Designing a minibinder against a CarD family regulator from Caloramator

This site asks a binder to handle two kinds of chemistry at once. Its strands expose aliphatic and aromatic side chains, while the neighbouring loops and helices carry both positive and negative charges. Covering the greasy parts means approaching polar groups that are costly to bury without a partner. The target is a CarD family transcriptional regulator from Caloramator, or possibly one domain of it.

Target sequence: MFEIGDKVFVKNFGGGVITNIQEKNVNGIRKKYYEIKLVIDNICIYLPIDEKNKIRGVIERSKLEDCLKILKEFKGDLPNKCIDRYKLYKYTLEQTDPIEMAKLIKCMDVNFKRKKPSNFDKNNFEKILNTFCSEICLVLQRDFNETKKIILENLKS

Starting binder, 89 residues: MSEEEEIEVIIIVVDEDGDYEIVITPTITYSQLKKLLKRFSGKKVYFSINHNGKIMYYRSDKDKFIELDEETFERMIAEIYARRERRRR

Modelled complex:
């Protein structure tokens, strides 16, 4: 159970802050909802409180440090086949694990410097990067765009 | 129509496994709705827009949204809910 003010990660939406908990009647069904202000596009959503597998608290700073190390040092390859990259991007976006996002971000950054990426690859890089940064900015208590710049600088190393 | 007029939207997003999530945006603009729906590109999406009491219903078809009548929308949503209930047993 989360409380008002809690920093959370919401599946498919990224990082946000719980701004209210209230009962709502939607299509004749009365449930309690979290009201969540999302980092990406600064929109508000309601999520039923019984959707426990769709939401988690943001990561701790120790895990953030692990992510930053990965962005600097991780070595791995992207699949050569487009269909295998599609599956990997999709799987990573469906997971809520920022360690796996950091690994993929690093792999994509390195691979795109060696071989020009397709528009599909570029779009997924942006999706994954934005999703990752939406959580990290809450952990750092920094602006989203400022955080994105910080993360991109960590890739250069 | 004004891109700045505020609307209430209920969005149901269905994944490949048939699980779903419900998103309610209590007050957003049409511009914000367009951006939000792009996050779900490639997924099955059903949504209703309430604009000053007039409710319109939609489903996704590739990159387009097709308007539905209320009865059709309600039937599709009921089937999605029933599928989740079967899996939770």
């Amino acid at each position: 159970m989360f409380e008002i003010g809690d920093k959370v990660f919401v599946k498919n939406f990224g990082g946000g802050v719980i701004t209210n908990i209230q009962e709502k009647n939607v299509n004749g069904i009365r449930k309690k909802y979290y009201e969540i202000k999302l980092v990406i596009d600064n929109i508000c959503i309601y999520l039923p409180i019984d959707e426990k597998n769709k939401i988690r608290g943001v990561i701790e700073r120790s895990k953030l440090e692990d992510c930053l190390k990965i962005l600097k040092e991780f070595k791995g390859d992207l699949p050569n086949k487009c269909i295998d990259r599609y599956k990997l991007y999709k799987y990573t976006l469906e997971q809520t694990d920022p360690i796996e996002m950091a690994k993929l971000i690093k792999c994509m950054d390195v691979n795109f410097k060696r071989k020009k990426p397709s528009n599909f690859d570029k779009n997924n890089f942006e999706k994954i990067l934005n999703t990752f940064c939406s959580e990290i900015c809450l952990v750092l208590q920094r602006d989203f765009n400022e955080t994105k710049k910080i993360i991109l600088e960590n890739l250069k190393s | 129509m004004s891109e700045e007029e505020e609307i209430e939207v209920i969005i149901i997003v269905v994944d490949e496994d048939g699980d779903y999530e419900i998103v309610i945006t209590p007050t957003i603009t049409y511009s914000q709705l367009k951006k939000l729906l792009k996050r779900f590109s490639g997924k099955k999406v059903y949504f209703s827009i309430n604009h000053n009491g007039k409710i319109m219903y939609y489903r996704s078809d590739k990159d387009k949204f097709i308007e539905l009548d209320e009865e059709t929308f309600e039937r599709m949503i009921a089937e999605i809910y029933a599928r989740r209930e079967r899996r939770r047993r």

All structures and binding outcomes here come from computation, with nothing measured. Each variant is compared with the template, meaning the best design so far, and every change is made in the binder.

At the start, the binder's second strand lies against the target, with I24 hydrogen bonded backbone to backbone with target Y46. The binder's first helix covers target F13, I40, D41 and I43, and its loops reach target N12, K54 and K90.

The first variant, E16N with K43D, is predicted to leave binding about the same. Both are loop positions. N16 gives up the salt bridge to target K90, while D43 trades a hydrogen bond to target N12 for its own bridge to K90. One ion pair may simply replace another. The template stays.

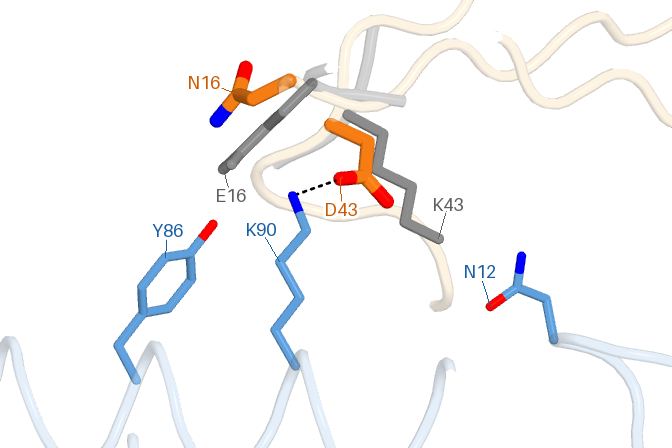
E16N and K43D near target N12, Y86 and K90, with old side chains gray, new ones orange and target residues blue. These views use one predicted model apiece and draw its polar contacts as dashes; the text follows the consensus of the predictions, so the two can differ.

Q32L with F47Y also makes little difference to predicted binding. In the first helix, L32 keeps the glutamine's contact with target I43 and adds target D41. Position 47, in the third strand, has no consistent contact with either side chain. Neither change is kept.

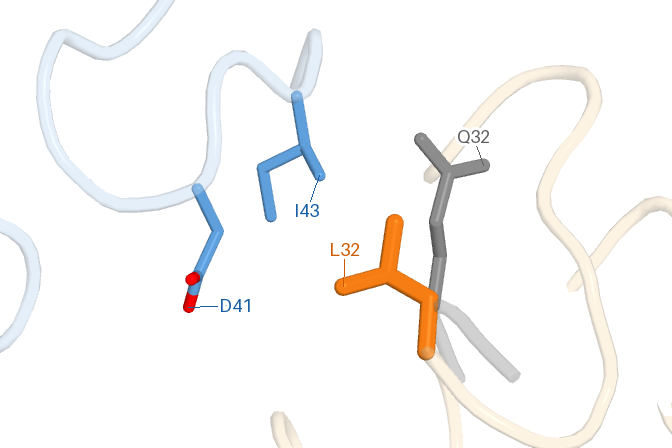
Q32L beside target D41 and I43.

Together, I24Q, P26V and Q32R are predicted to weaken binding. The variant cannot be placed reliably, so only the old contacts offer clues. I24 sat against target V26, Y33 and Y46, P26 against target Y46, and Q32 against target I43. More polar side chains at 24 and 32 may suit these hydrophobic partners poorly, though losing the proline could also matter.

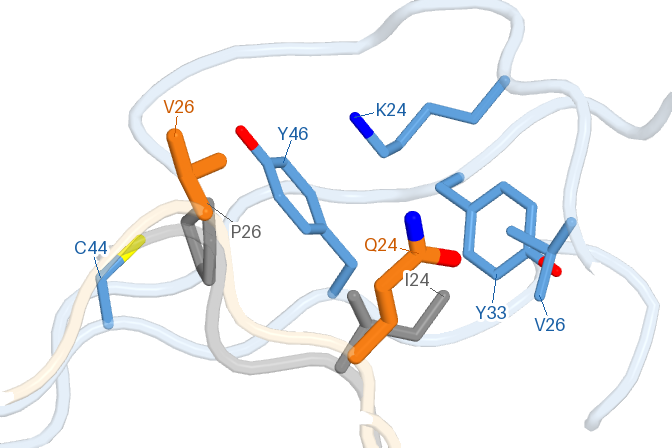
I24Q and P26V near target V26, Y33 and Y46, with the variant laid onto the earlier design's pose.

Weaker binding is also predicted for E16Q, E21R and L36Y, again without a dependable binding mode. The template's E16 pairs with target K90, E21 hydrogen bonds to target N12, and L36 touches target F13. Removing two acids and adding an arginine near target lysines looks unfavourable, but the bulkier tyrosine is another suspect.

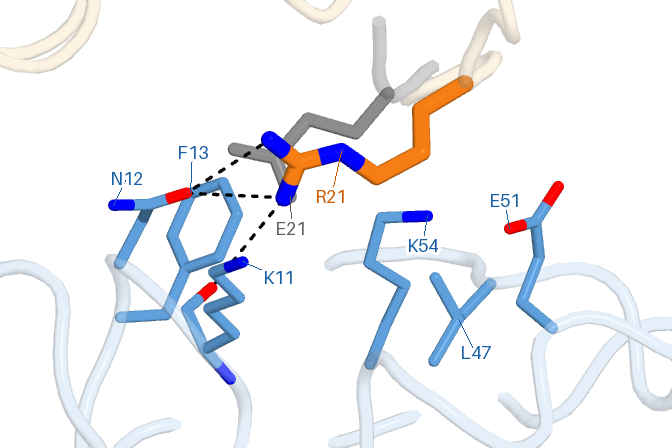
E21R among target K11, N12, F13 and K54.

The combination E16D, T25F and Q32L is predicted to strengthen binding greatly. In the second strand, T25 only grazed target C44 and I45, whereas F25 settles against target F13, I43 and I45. L32 meets target D41 and I43, and the shorter D16 loses the bridge to target K90. Since Q32L did little in its earlier pairing, burial of the new aromatic ring is the likeliest explanation, although it is not tested alone. This variant becomes the template.

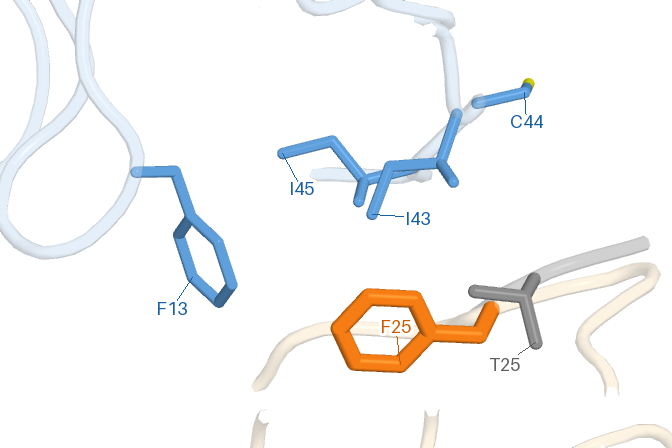
T25F with target F13, I43, C44 and I45.

I24N, P26Y and I77H are predicted to weaken binding sharply, and the complex has no well-defined arrangement. I24 had rested on target K24, Y33 and Y46, and P26 on target C44 and Y46. I77, in the second helix, only brushed target N27. A polar residue at 24 again accompanies loss of the proline, so their effects cannot be separated.

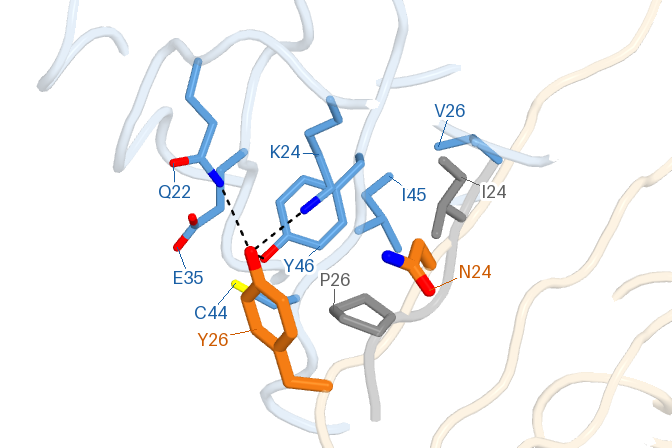
P26Y and I24N near target K24, V26, C44 and Y46.

With I10Q, I22P and D61K, predicted binding becomes much stronger. P22, in the loop before the second strand, keeps the contact with target P48 and adds target E51. Q10, in the first strand, sits more loosely by target V26 than the isoleucine did, and position 61 stays clear of the target. Elsewhere, binder D15 and D16 gain salt bridges to target K11 and K90. Proline may stiffen the loop in a shape that presents these acids well. All three changes enter the template.

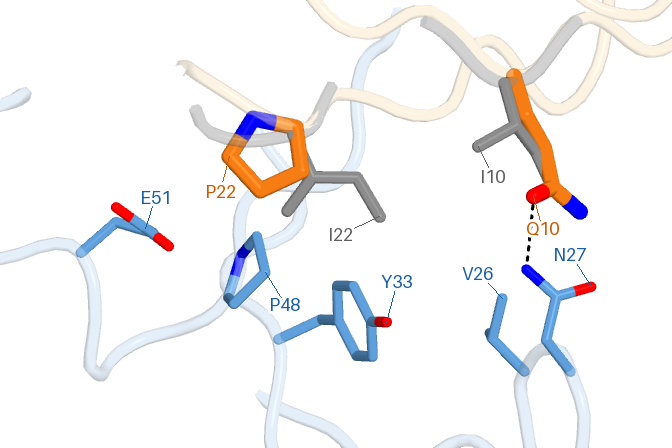
I22P and I10Q near target V26, N27, P48 and E51.

A large predicted loss of binding follows P26S, L32M and L36K, with no trustworthy placement of the binder. P26 had covered target C44 and Y46, L32 target D41 and I43, and L36 target F13 and I43. Lysine would bring a charge into that hydrophobic cluster, and serine may loosen the end of the strand.

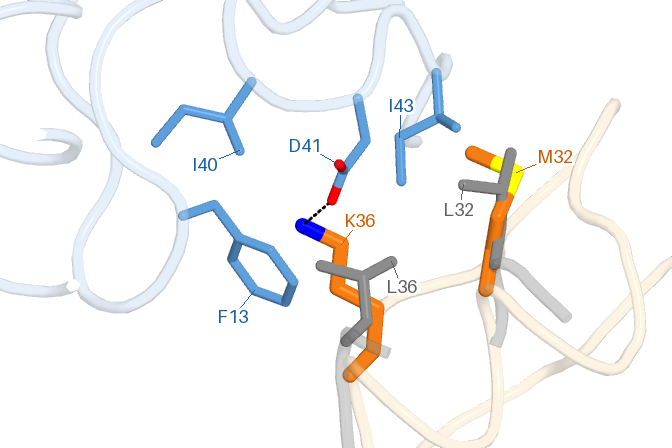
L36K and L32M near target F13, D41 and I43.

E21L, V23T and I80L are predicted to weaken binding. L21 touches target F13, L47, E51 and K54 but cannot make the glutamate's hydrogen bond to target N12. T23 still meets target F13 and I45, now bringing a hydroxyl to a nonpolar surface, which plausibly carries a cost. Position 80, in the second helix, stays out of contact, and binder P22 slips off target P48.

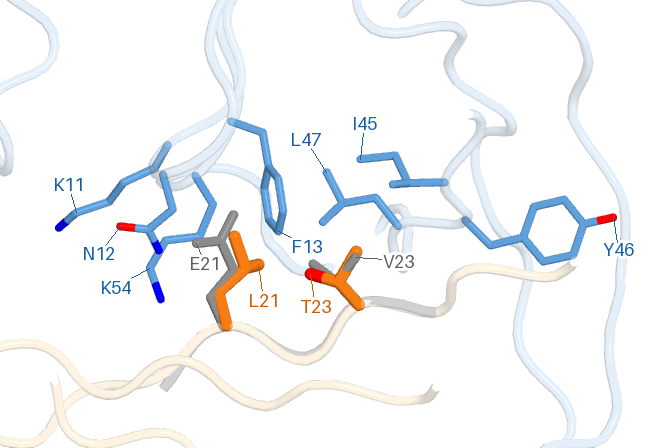
E21L and V23T near target N12, F13, I45 and K54.

Predicted binding falls steeply with K35R and N52R. R35, in the first helix, retains the salt bridge to target D41 but not the lysine's close fit against it. Loop position 52 makes no lasting contact before or after. These small differences do not explain so large a drop.

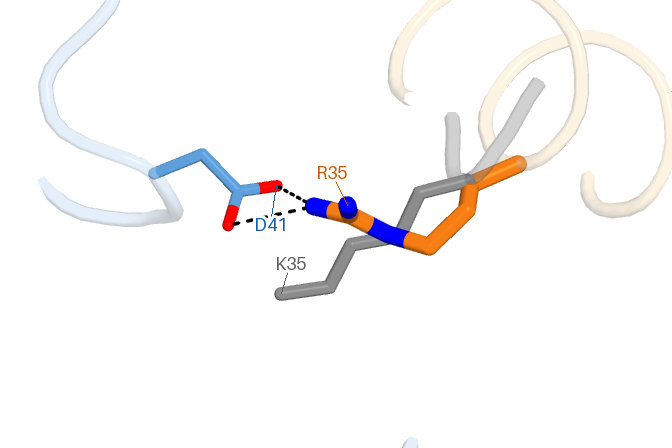
K35R beside target D41.

L32V, L36F and R84T together are predicted to weaken binding severely, leaving the binder's position uncertain. The two leucines had shared target I43, with L32 also reaching target D41 and L36 target F13. R84, in the second helix, had paired with target E51. Valine is shorter and less suited to a helix, phenylalanine needs more room, and threonine cannot form the ion pair, so any of them could contribute.

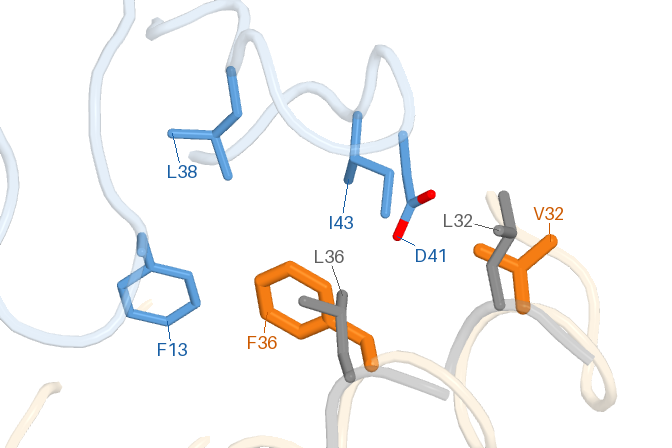
L36F and L32V near target F13, D41 and I43.

For E21L, P22Q and L32M, the prediction is much weaker binding. L21 keeps target F13 and K54 but loses target K11 and N12. Q22 exchanges contacts with target P48 and E51 for a hydrogen bond to target Y33, while M32 keeps the leucine's partners. The result fits a role for proline in shaping the loop, though E21L has now appeared in two weaker variants.

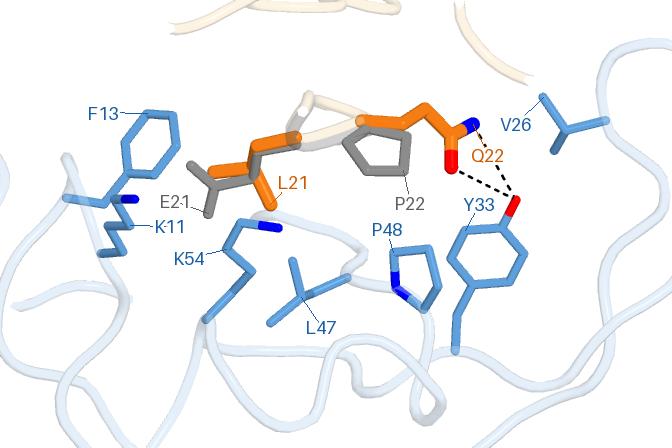
E21L and P22Q near target F13, Y33, P48 and K54.

Y20F with E21A is predicted to strengthen binding. F20 loses a backbone hydrogen bond to target K54 and makes only glancing contact. A21 sits against target E51 and K54, giving up target K11, F13 and N12. Binder D15 now takes over the hydrogen bond to N12 and bridges to K54 as well as K11. A small residue at 21 may make room for this network in a way leucine does not. Both changes go into the template.

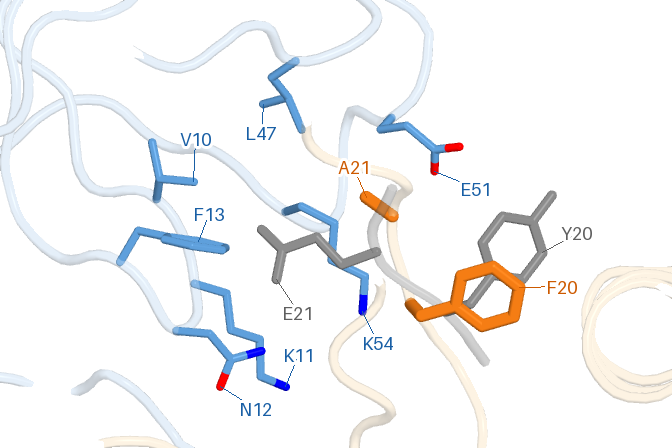
E21A and Y20F near target K11, N12, E51 and K54.

D15N, F20E and R88Y are predicted to weaken binding substantially. Neutral N15 only skims target K11, N12 and K54, where aspartate made salt bridges and a hydrogen bond. Y88, in the second helix, loses the arginine's bridge to target E51, and E20 remains peripheral. The lost charge pairs are the most plausible cause.

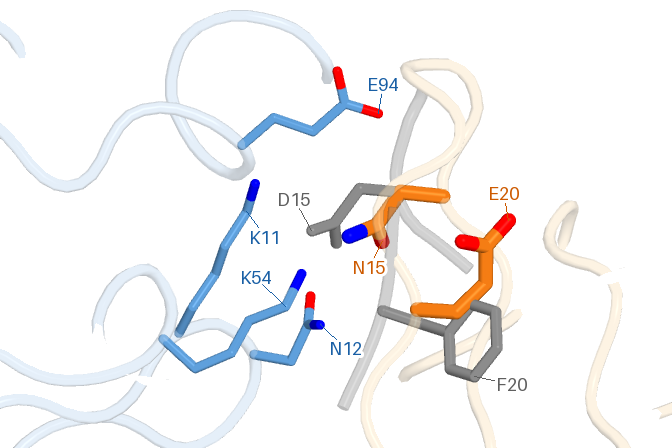
D15N and F20E near target K11, N12, K54 and E94.

Binding is predicted to be essentially unchanged by I11L and I24V. L11, in the first strand, makes fuller contact with target F13. V24 loses target Y33 but keeps target V26, Y46 and the backbone hydrogen bond. Unlike glutamine or asparagine, valine remains hydrophobic and branched, which may preserve the strand pairing. The template is retained.

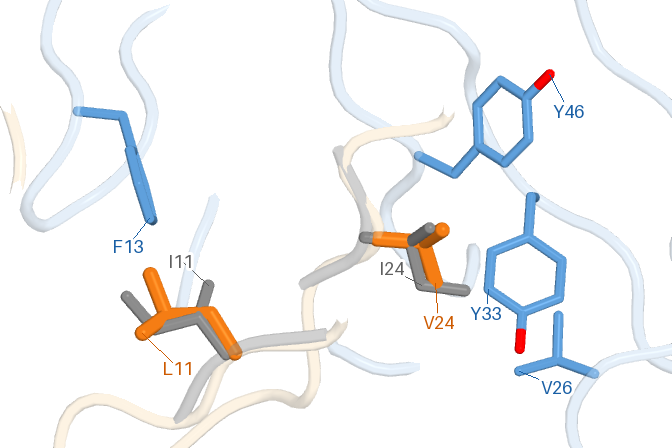
I24V and I11L near target F13, V26, Y33 and Y46.

V13M, A21R and P26Y bring a large predicted weakening, and no reliable complex emerges. Binder V13 had touched target N12, A21 target E51 and K54, and P26 target C44 and Y46. All three replacements are larger, so crowding is possible, and R21 would put a positive charge beside target lysines.

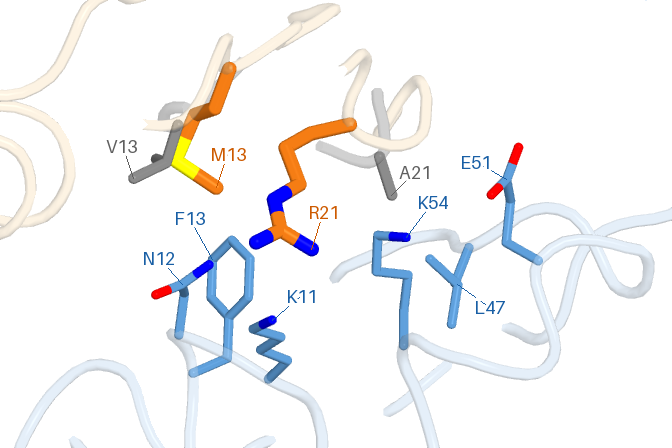
A21R and V13M near target K11, N12, F13 and K54.

V23M, F25L and L36F leave predicted binding roughly level. M23 keeps target F13 and swaps target I45 for L47. L25 holds target I43 and I45 but loses F13, while F36 touches both F13 and I43. The hydrophobic cluster seems able to redistribute its bulk, and L36F is evidently not harmful in every setting. These changes are not carried forward.

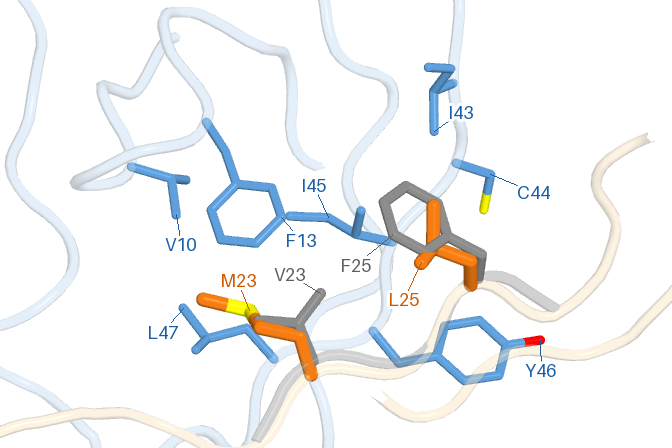
V23M and F25L near target F13, I43, I45 and L47.

The best design overall carries I10Q, E16D, Y20F, E21A, I22P, T25F, Q32L and D61K. It is predicted to bind far more strongly than the starting binder, with a confidently modelled interface.

Final sequence: MSEEEEIEVQIIVVDDDGDFAPVIFPTITYSLLKKLLKRFSGKKVYFSINHNGKIMYYRSKKDKFIELDEETFERMIAEIYARRERRRR

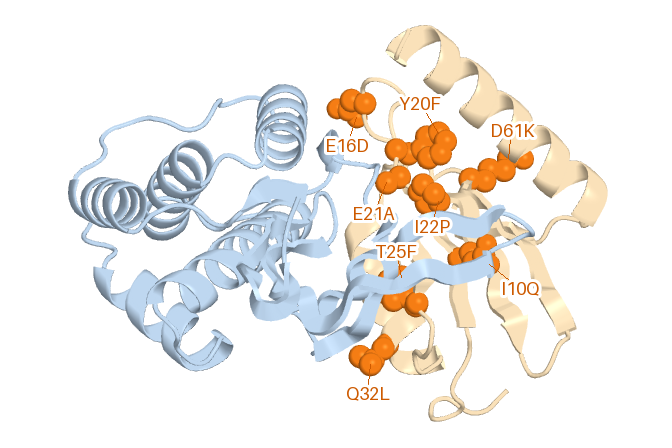
The whole final complex, with the target pale blue, the binder pale orange and side chains that differ from the start as orange spheres.

For this target, the predictions favor a hydrophobic strand paired with the backbone of target Y46. Binder position 24 suits isoleucine or valine against target V26 and Y46. Positions 23, 25 and 36 suit nonpolar side chains over target F13, I43 and I45, with a large one at 25. Prolines at 22 and 26 flank the strand, and alanine fits at 21.

Around that core, the predictions favor matched charges: binder D15, D16 and D19 facing target K11, K90 and K54, binder K35 facing target D41, and binder R84 and R88 facing target E51. They argue against polar residues at 23, 24 or 36, leucine or arginine at 21, replacing either proline, and neutralizing D15. Because every variant combines changes, these are patterns in the predictions, and no single substitution is shown to be responsible.